Side-chain swaps in a minibinder against a YhgA-like transposase

A tryptophan, the largest of the side chains, marked this site on a YhgA-like transposase. It sat on a mostly helical surface, in the company of phenylalanines and acidic residues.

The target sequence was: MSKKFTPTPHDSVFKQFLSEKETAKDFFDIWLPDEIKALCDLDSLKVESGSFIDSEMKNYQSDILYSVRTSKGNGYIYVLIEHQSTPDKLMAWRLMRYSMAAMQKHLEAGNKQLPLVFPILFYCGEQSPYPYSTDWFDCFSGRDIAEKIYTKPFRLVDVTTLDG

The starting minibinder, 69 residues long, was: SRAEEIEAFVDEAVAGMERFLYAMMNQMLAESGLSEAGKARLRRTSEGLIARLLVRFRAFLRRIYYAQQ

Predicted complex (target, then binder):
Amino acid sequence: MSKKFTPTPHDSVFKQFLSEKETAKDFFDIWLPDEIKALCDLDSLKVESGSFIDSEMKNYQSDILYSVRTSKGNGYIYVLIEHQSTPDKLMAWRLMRYSMAAMQKHLEAGNKQLPLVFPILFYCGEQSPYPYSTDWFDCFSGRDIAEKIYTKPFRLVDVTTLDG
Amino acid sequence: SRAEEIEAFVDEAVAGMERFLYAMMNQMLAESGLSEAGKARLRRTSEGLIARLLVRFRAFLRRIYYAQQ
């Protein structure tokens, strides 16, 4: 056989391997940021069914959603594995969007509060190092204004409190 | 033989995963901000977990490729 195995994390075998609970637990025990790991009870990790990847990206990406108990309620770790040669300059937005999809799935299961979701990108593209910002505010042309808009309470015009 | 081809494939895949896991560990240590004693302790713990992951990975690959037979 002329096949050369390239054991990289974008291989579908890597997704299957990482989907095993004890494998994921060992990975996260090493590589989660300390502040996130301190929140999580890694013994509670479970792989959730389903995928949030856009249909046009399914040949280039794989994802795994893990549920985990945290000190702030049930939460999630969301792993996106990219095995595409051209990096997506809006990946930080894509991860935010998929994280919110996980939040919505959590609510649809009957939960009353939004969960914490920690997104991770495993980037296995050809360009090295990864060339784009990991901060979704950098996806905006007006980053400073976007921060003010999206980190502040929405403006409420409450007409029910006007003089009547 | 098929078994020889599978074991050669598994050996190559495990070696690649090992390189990947060590590269990740080395980056984590470089970014950690820990003292040299703290880095040494974290390295030893991480190396133990990497060894366990590689044993699991080898068993996983064998399960897949021999079961396809």

Every structure and outcome here was predicted by computer, and none was tested in the laboratory.

At the start, the binder's first helix laid M17 against target F14 and gathered L21, M24 and M28 around the tryptophan, target W31. Its second helix covered target V13 and F17 with F57 and F60, while R52 and R56 formed salt bridges to target D26. Each mutant carried swaps in the binder and was compared with the parent, the best design up to that point.

With M25→L + Y65→L, computed binding went up. On the first helix, methionine 25 had grazed target W31, and leucine grazed I30 as well. On the second, tyrosine 65 had brushed target V13, whereas leucine found no lasting partner. Elsewhere, binder L49 gained packing on target D29, and binder R56 on target T23. Such faint contacts at the swapped positions did not explain the gain. This mutant became the parent.

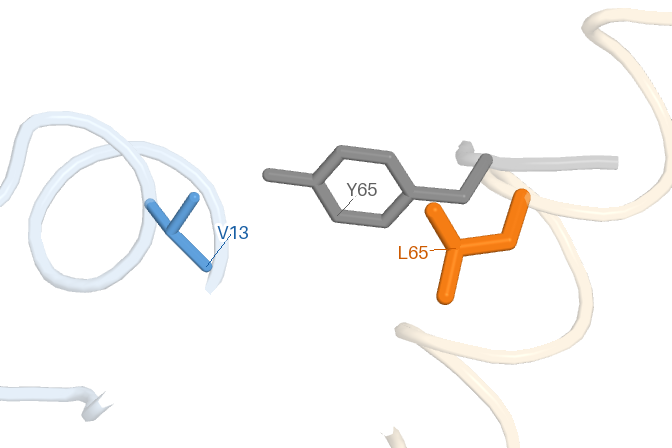
Y65→L near target V13, with the old side chain in gray, the new one in orange and the target in blue. Each close-up shows one of several predicted models, with close polar atoms joined by dashes; only those that persist from model to model count as bonds in the text.

F60→L + L65→Y came out ahead in the prediction. Phenylalanine 60 had rested on target V13, Q16 and F17, and leucine kept Q16 and F17. The restored tyrosine 65 just reached target F5, and binder L53 traded target F27 for F17. A smaller hydrophobic residue at 60 may have let the helix settle differently, although neither swap was tested alone. Both were carried forward.

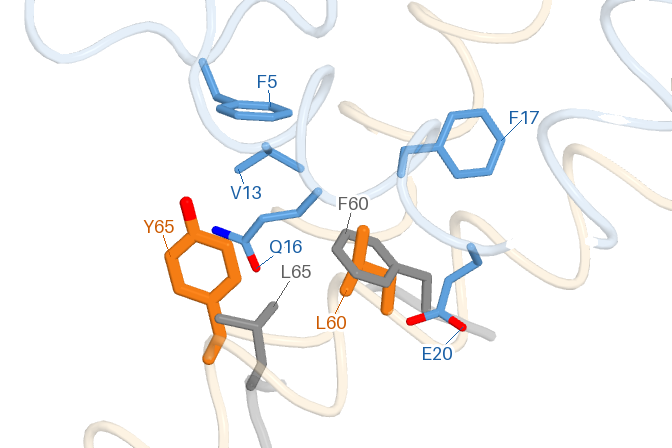
F60→L + L65→Y, with target F5, V13, Q16 and F17.

M17→F + R56→L was predicted to bind far more weakly. In the parent, methionine 17 lay among target P7, F14 and F17, and arginine 56 ran along target E22 and T23 while pairing with D26. The mutant could not be placed reliably, so its contacts were unknown. Leucine cannot form a salt bridge, and a rigid ring may not have fitted where methionine could bend. The parent stayed.

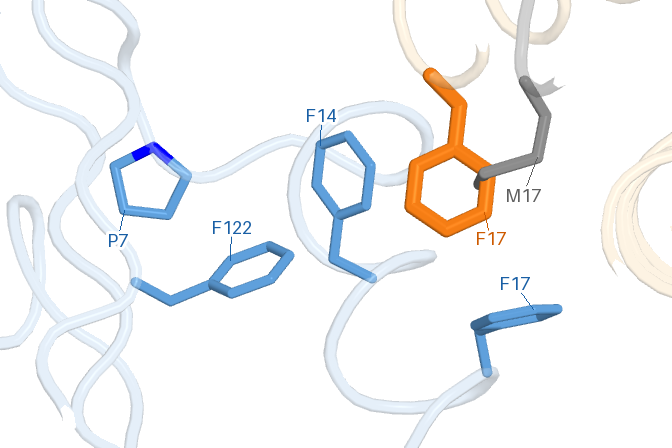
M17→F among target P7, F14, F17 and F122.

For M24→L + L25→M, computed binding dropped steeply. Methionine 24 had spanned target F27 and W31, but leucine reached only W31, and position 25 gave up its light touch on target I30. Binder F20 also came off target F14, and binder I50 off W31. The composition was unchanged, which suggested that the placement of straight and branched chains mattered. Neither swap was kept.

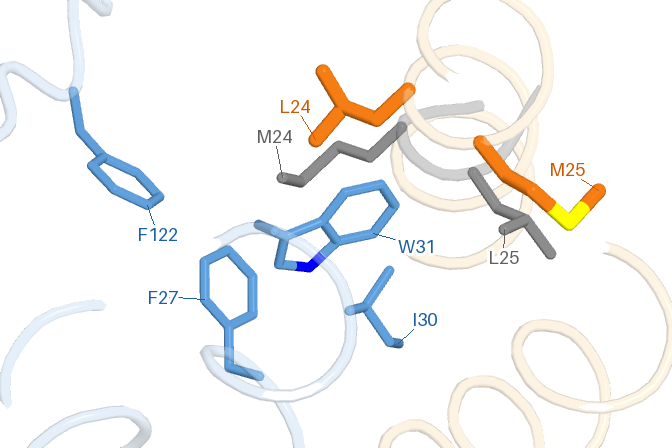
M24→L + L25→M beside target F27, I30 and W31.

The mutant R52→W + L60→M fell far behind in the prediction. Arginine 52 had been paired with target D26, which the uncharged tryptophan hardly reached. Methionine 60 kept target Q16 and F17 and added V13, while packing on target P9, F17 and I30 thinned elsewhere. The missing salt bridge was a plausible cost, but the methionine could have contributed too.

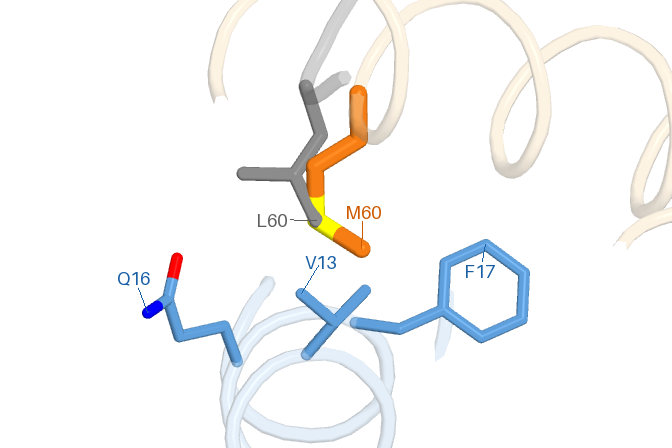
L60→M with target V13, Q16 and F17.

R56→L + F57→I sent computed binding sharply down. These neighbours on the second helix had done different jobs, the arginine pairing with target D26 and the phenylalanine covering target F5, V13 and F17. No dependable complex emerged, as with the earlier mutant carrying leucine 56. That pointed toward a need for the arginine, though another swap accompanied it both times.

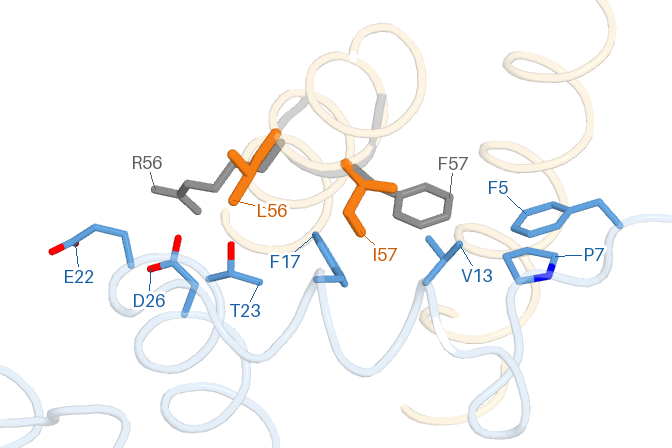
R56→L + F57→I laid onto the parent's pose, with target V13, F17, E22 and D26.

L21→V + L60→Y was expected to bind much more weakly than the parent. Leucine 21 had leaned on target W31, and leucine 60 on target Q16 and F17. The mutant's position was too uncertain to read contacts from. Valine may have been too short to meet the tryptophan, or tyrosine too bulky and polar for its spot.

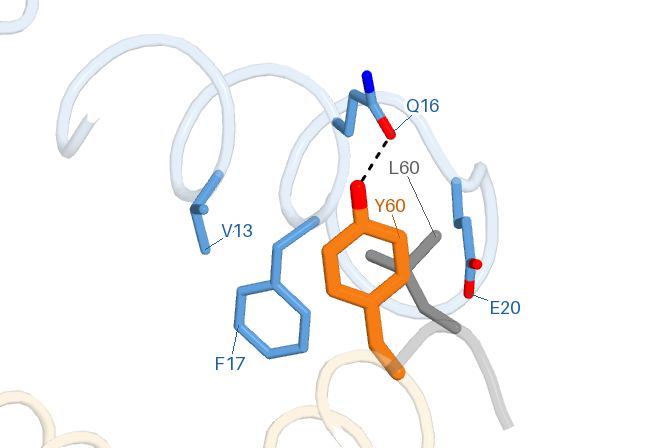
L60→Y near target V13, Q16, F17 and E20.

With F9→E + L25→I, computed binding went down a long way. Position 9 had no persistent contact in either parent or mutant. Isoleucine 25 pressed on target I30 and W31, which leucine had only skimmed, yet binder M24 lost target F27, binder M28 lost W31 and binder S46 lost I30. Closer packing at one position may have displaced others, and any effect of the new charge was not visible in the contacts.

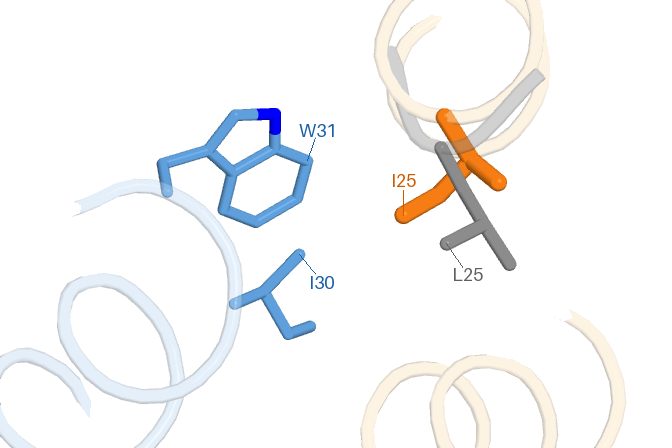
L25→I beside target I30 and W31.

M17→I + F20→V came out far behind in the prediction. Isoleucine 17 retained target F14 but not P7 or F17. Phenylalanine 20 had covered target P9 and F14, whereas valine merely brushed F122, and binder M24 slipped off target F27. Both new side chains branch close to the backbone, so they probably offered less reach and suited the helix less well.

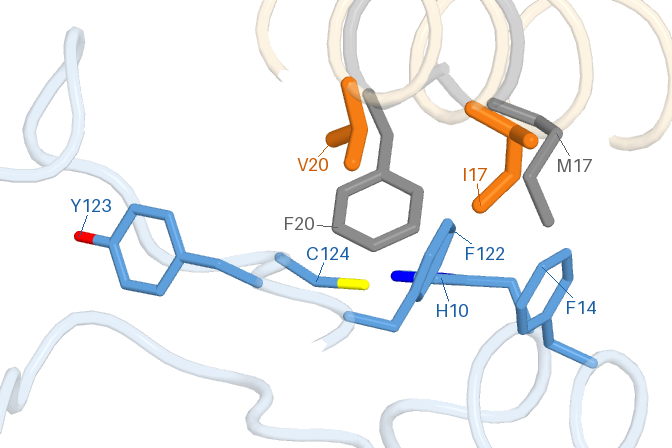
M17→I + F20→V, with the parent laid onto the new pose, near target H10, F14 and F122.

T45→Y + L49→I was predicted to bind more tightly. Threonine 45, early in the second helix, had made no lasting contact, but tyrosine lay against target D29 and hydrogen-bonded to it. Isoleucine 49 kept leucine's packing on target D26 and I30 while giving up D29. Tyrosine's long ring and terminal hydroxyl seemed well suited to reaching that carboxylate, although the gain belonged to the pair. This mutant became the parent.

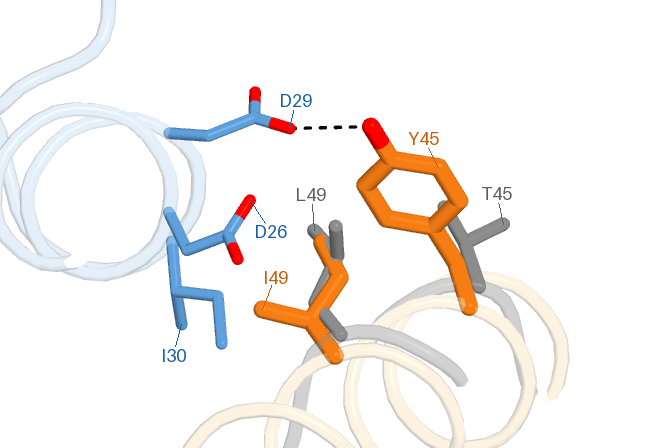
T45→Y + L49→I with target D26, D29 and I30.

For L25→M + S46→L, computed binding fell heavily. Methionine 25 lost leucine's light contact with target I30 and W31, while leucine 46 sat on I30 as serine had. The binder shifted, and although its second helix gained contact with target E22 and F27, its M24 left target F27 and F122 and its M28 left W31. Extra bulk at 46 may have levered the first helix out of place.

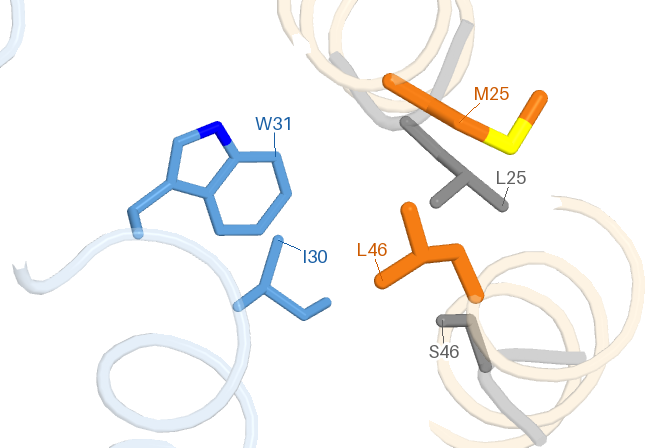
L25→M + S46→L next to target I30 and W31.

The prediction put I50→L + L60→N far behind the parent. Leucine 50 kept isoleucine's contact with target W31 and added I30. Asparagine 60 abandoned target Q16 and F17 and only grazed E20. Binder R56 gained a salt bridge to target E20 and a hydrogen bond to T23, but these perhaps could not make up for losing hydrophobic cover on target F17.

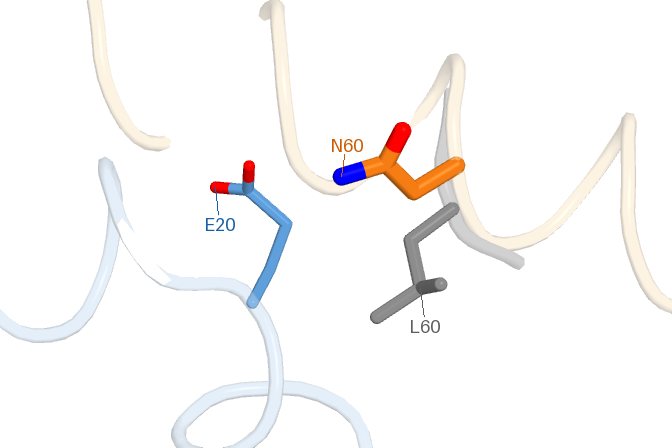
L60→N near target E20, with the parent laid onto the new pose.

R52→T + F57→W was predicted to bind more weakly, a plain loss rather than a large one. Threonine 52 scarcely reached target D26, and that salt bridge was gone. Tryptophan 57 kept phenylalanine's hold on target V13 and F17 and extended to F14, while binder R56 found the backbone of target E22. The added contacts may have partly offset the lost charge, but the parent was retained.

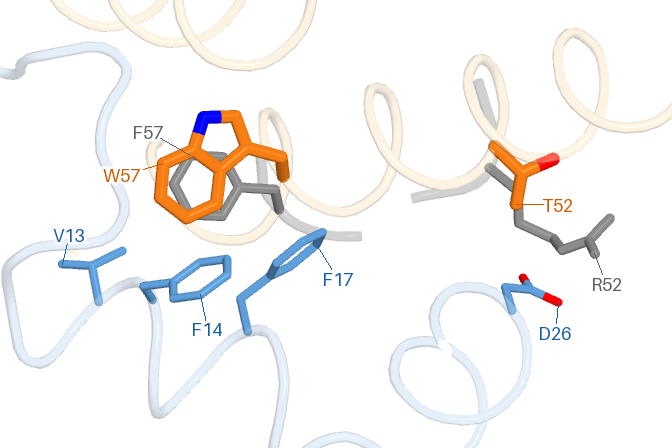
R52→T + F57→W with target V13, F14, F17 and D26.

With L60→A + I64→M, computed binding went down markedly. Alanine 60 no longer reached target Q16 or F17 and made only glancing contact with V13. Methionine 64 rested on target V13 just as isoleucine had. The shortened side chain at 60 therefore looked the likelier cause.

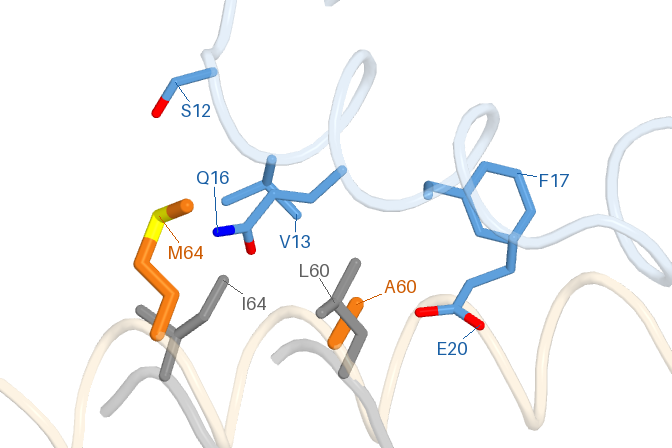
L60→A + I64→M near target V13, Q16 and F17.

G16→K + L53→K trailed the parent by a wide margin in the prediction. Glycine 16 had lightly touched target P7, and leucine 53 had nestled among target F17, T23 and D26. The mutant gave no trustworthy arrangement. Even with an aspartate nearby, burying a lysine at 53 could have been costly, and lysine 16 may have lacked room.

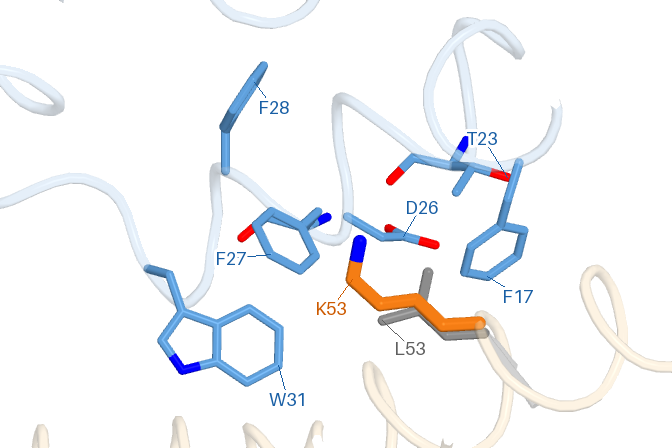
L53→K laid onto the parent's pose, among target F17, T23, D26 and F27.

Modelled binding was much weaker for M17→S + I49→Y. Methionine 17 had lain against target F14, and isoleucine 49 against target D26 and I30, but the new side chains could not be located with any certainty. Small, polar serine would have offered a phenylalanine little, and tyrosine may have crowded the target helix.

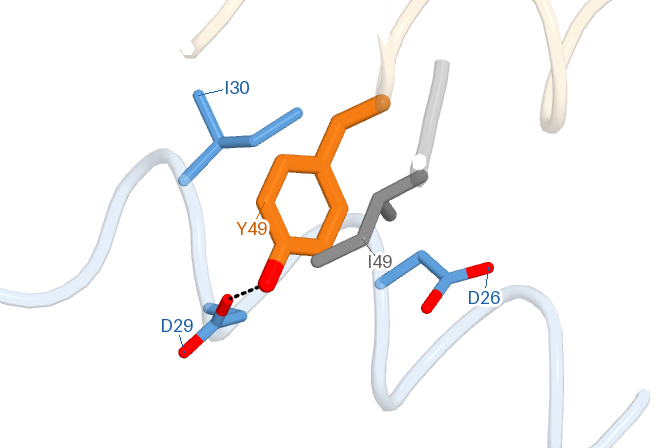
I49→Y beside target D26, D29 and I30.

F20→M + L53→G lowered computed binding greatly. Methionine 20 held on to target F14 but lost the ring's contact with P9. Glycine 53 gave up target T23 and D26 and was left just in touch with F17, while binder Y65 gained packing on target F5. Glycine probably left a cavity and may also have loosened the helix.

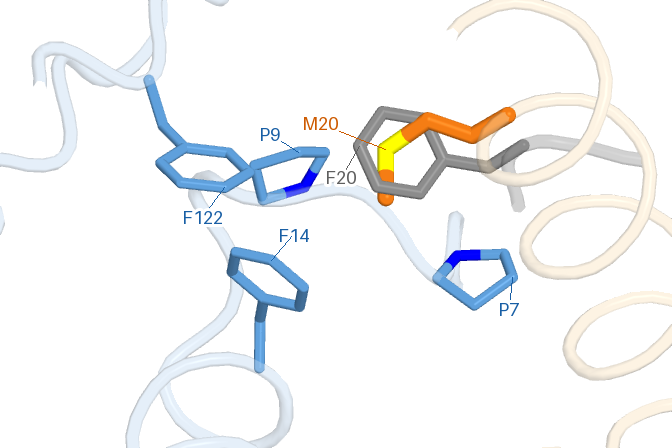
F20→M among target P7, P9, F14 and F122.

M24→V + L61→F was predicted to bind far more weakly. Methionine 24 had stretched across target F27, W31 and F122, and valine met only W31. Phenylalanine 61 sat more firmly on target V13 than leucine had, and binder F20 picked up target F122. As with leucine at 24, the shorter, branched chain seemed unable to span the aromatic patch.

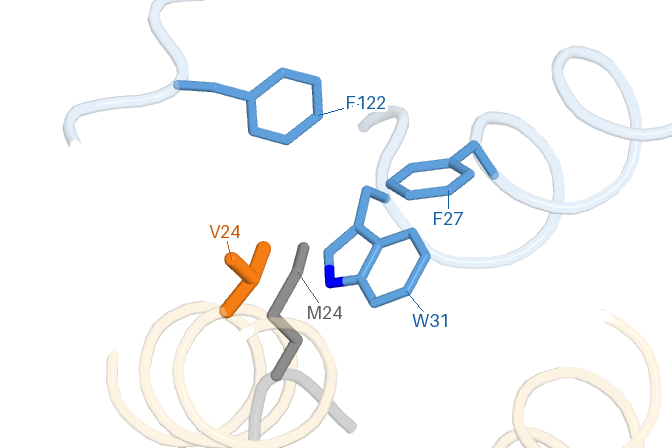
M24→V with target F27, W31 and F122.

The best design overall was the parent produced by T45→Y + L49→I. It differed from the start by M25→L + T45→Y + L49→I + F60→L, and it came out far ahead of the start in the prediction, with a confidently modelled interface.

Its sequence was: SRAEEIEAFVDEAVAGMERFLYAMLNQMLAESGLSEAGKARLRRYSEGIIARLLVRFRALLRRIYYAQQ

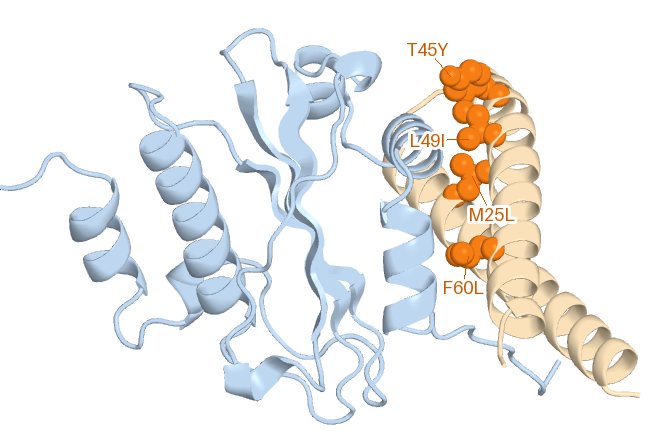
The whole final complex, with the target in pale blue, the binder in pale orange and side chains that differ from the start as orange spheres.

Because the swaps came in pairs, what this target wanted at any single position remained an inference. On the binder's first helix, the predictions favored hydrophobic side chains with reach: methionine 17 and phenylalanine 20 on target F14, and leucine 21 with methionines 24 and 28 around target W31. Leucine was preferred at the edge of that patch, at binder position 25.

On the second helix, they favored tyrosine 45 for target D29 and arginines 52 and 56 for target D26. Between these, a small serine at 46 and isoleucines at 49 and 50 fitted against target I30 and W31. Leucine 53, phenylalanine 57 and a medium-sized leucine at 60 enclosed target F17, with isoleucine 64 on target V13. The predictions argued against removing either arginine, shortening the methionines at 17 and 24, adding bulk at 46 or 49, and placing tiny or polar residues at 53 or 60.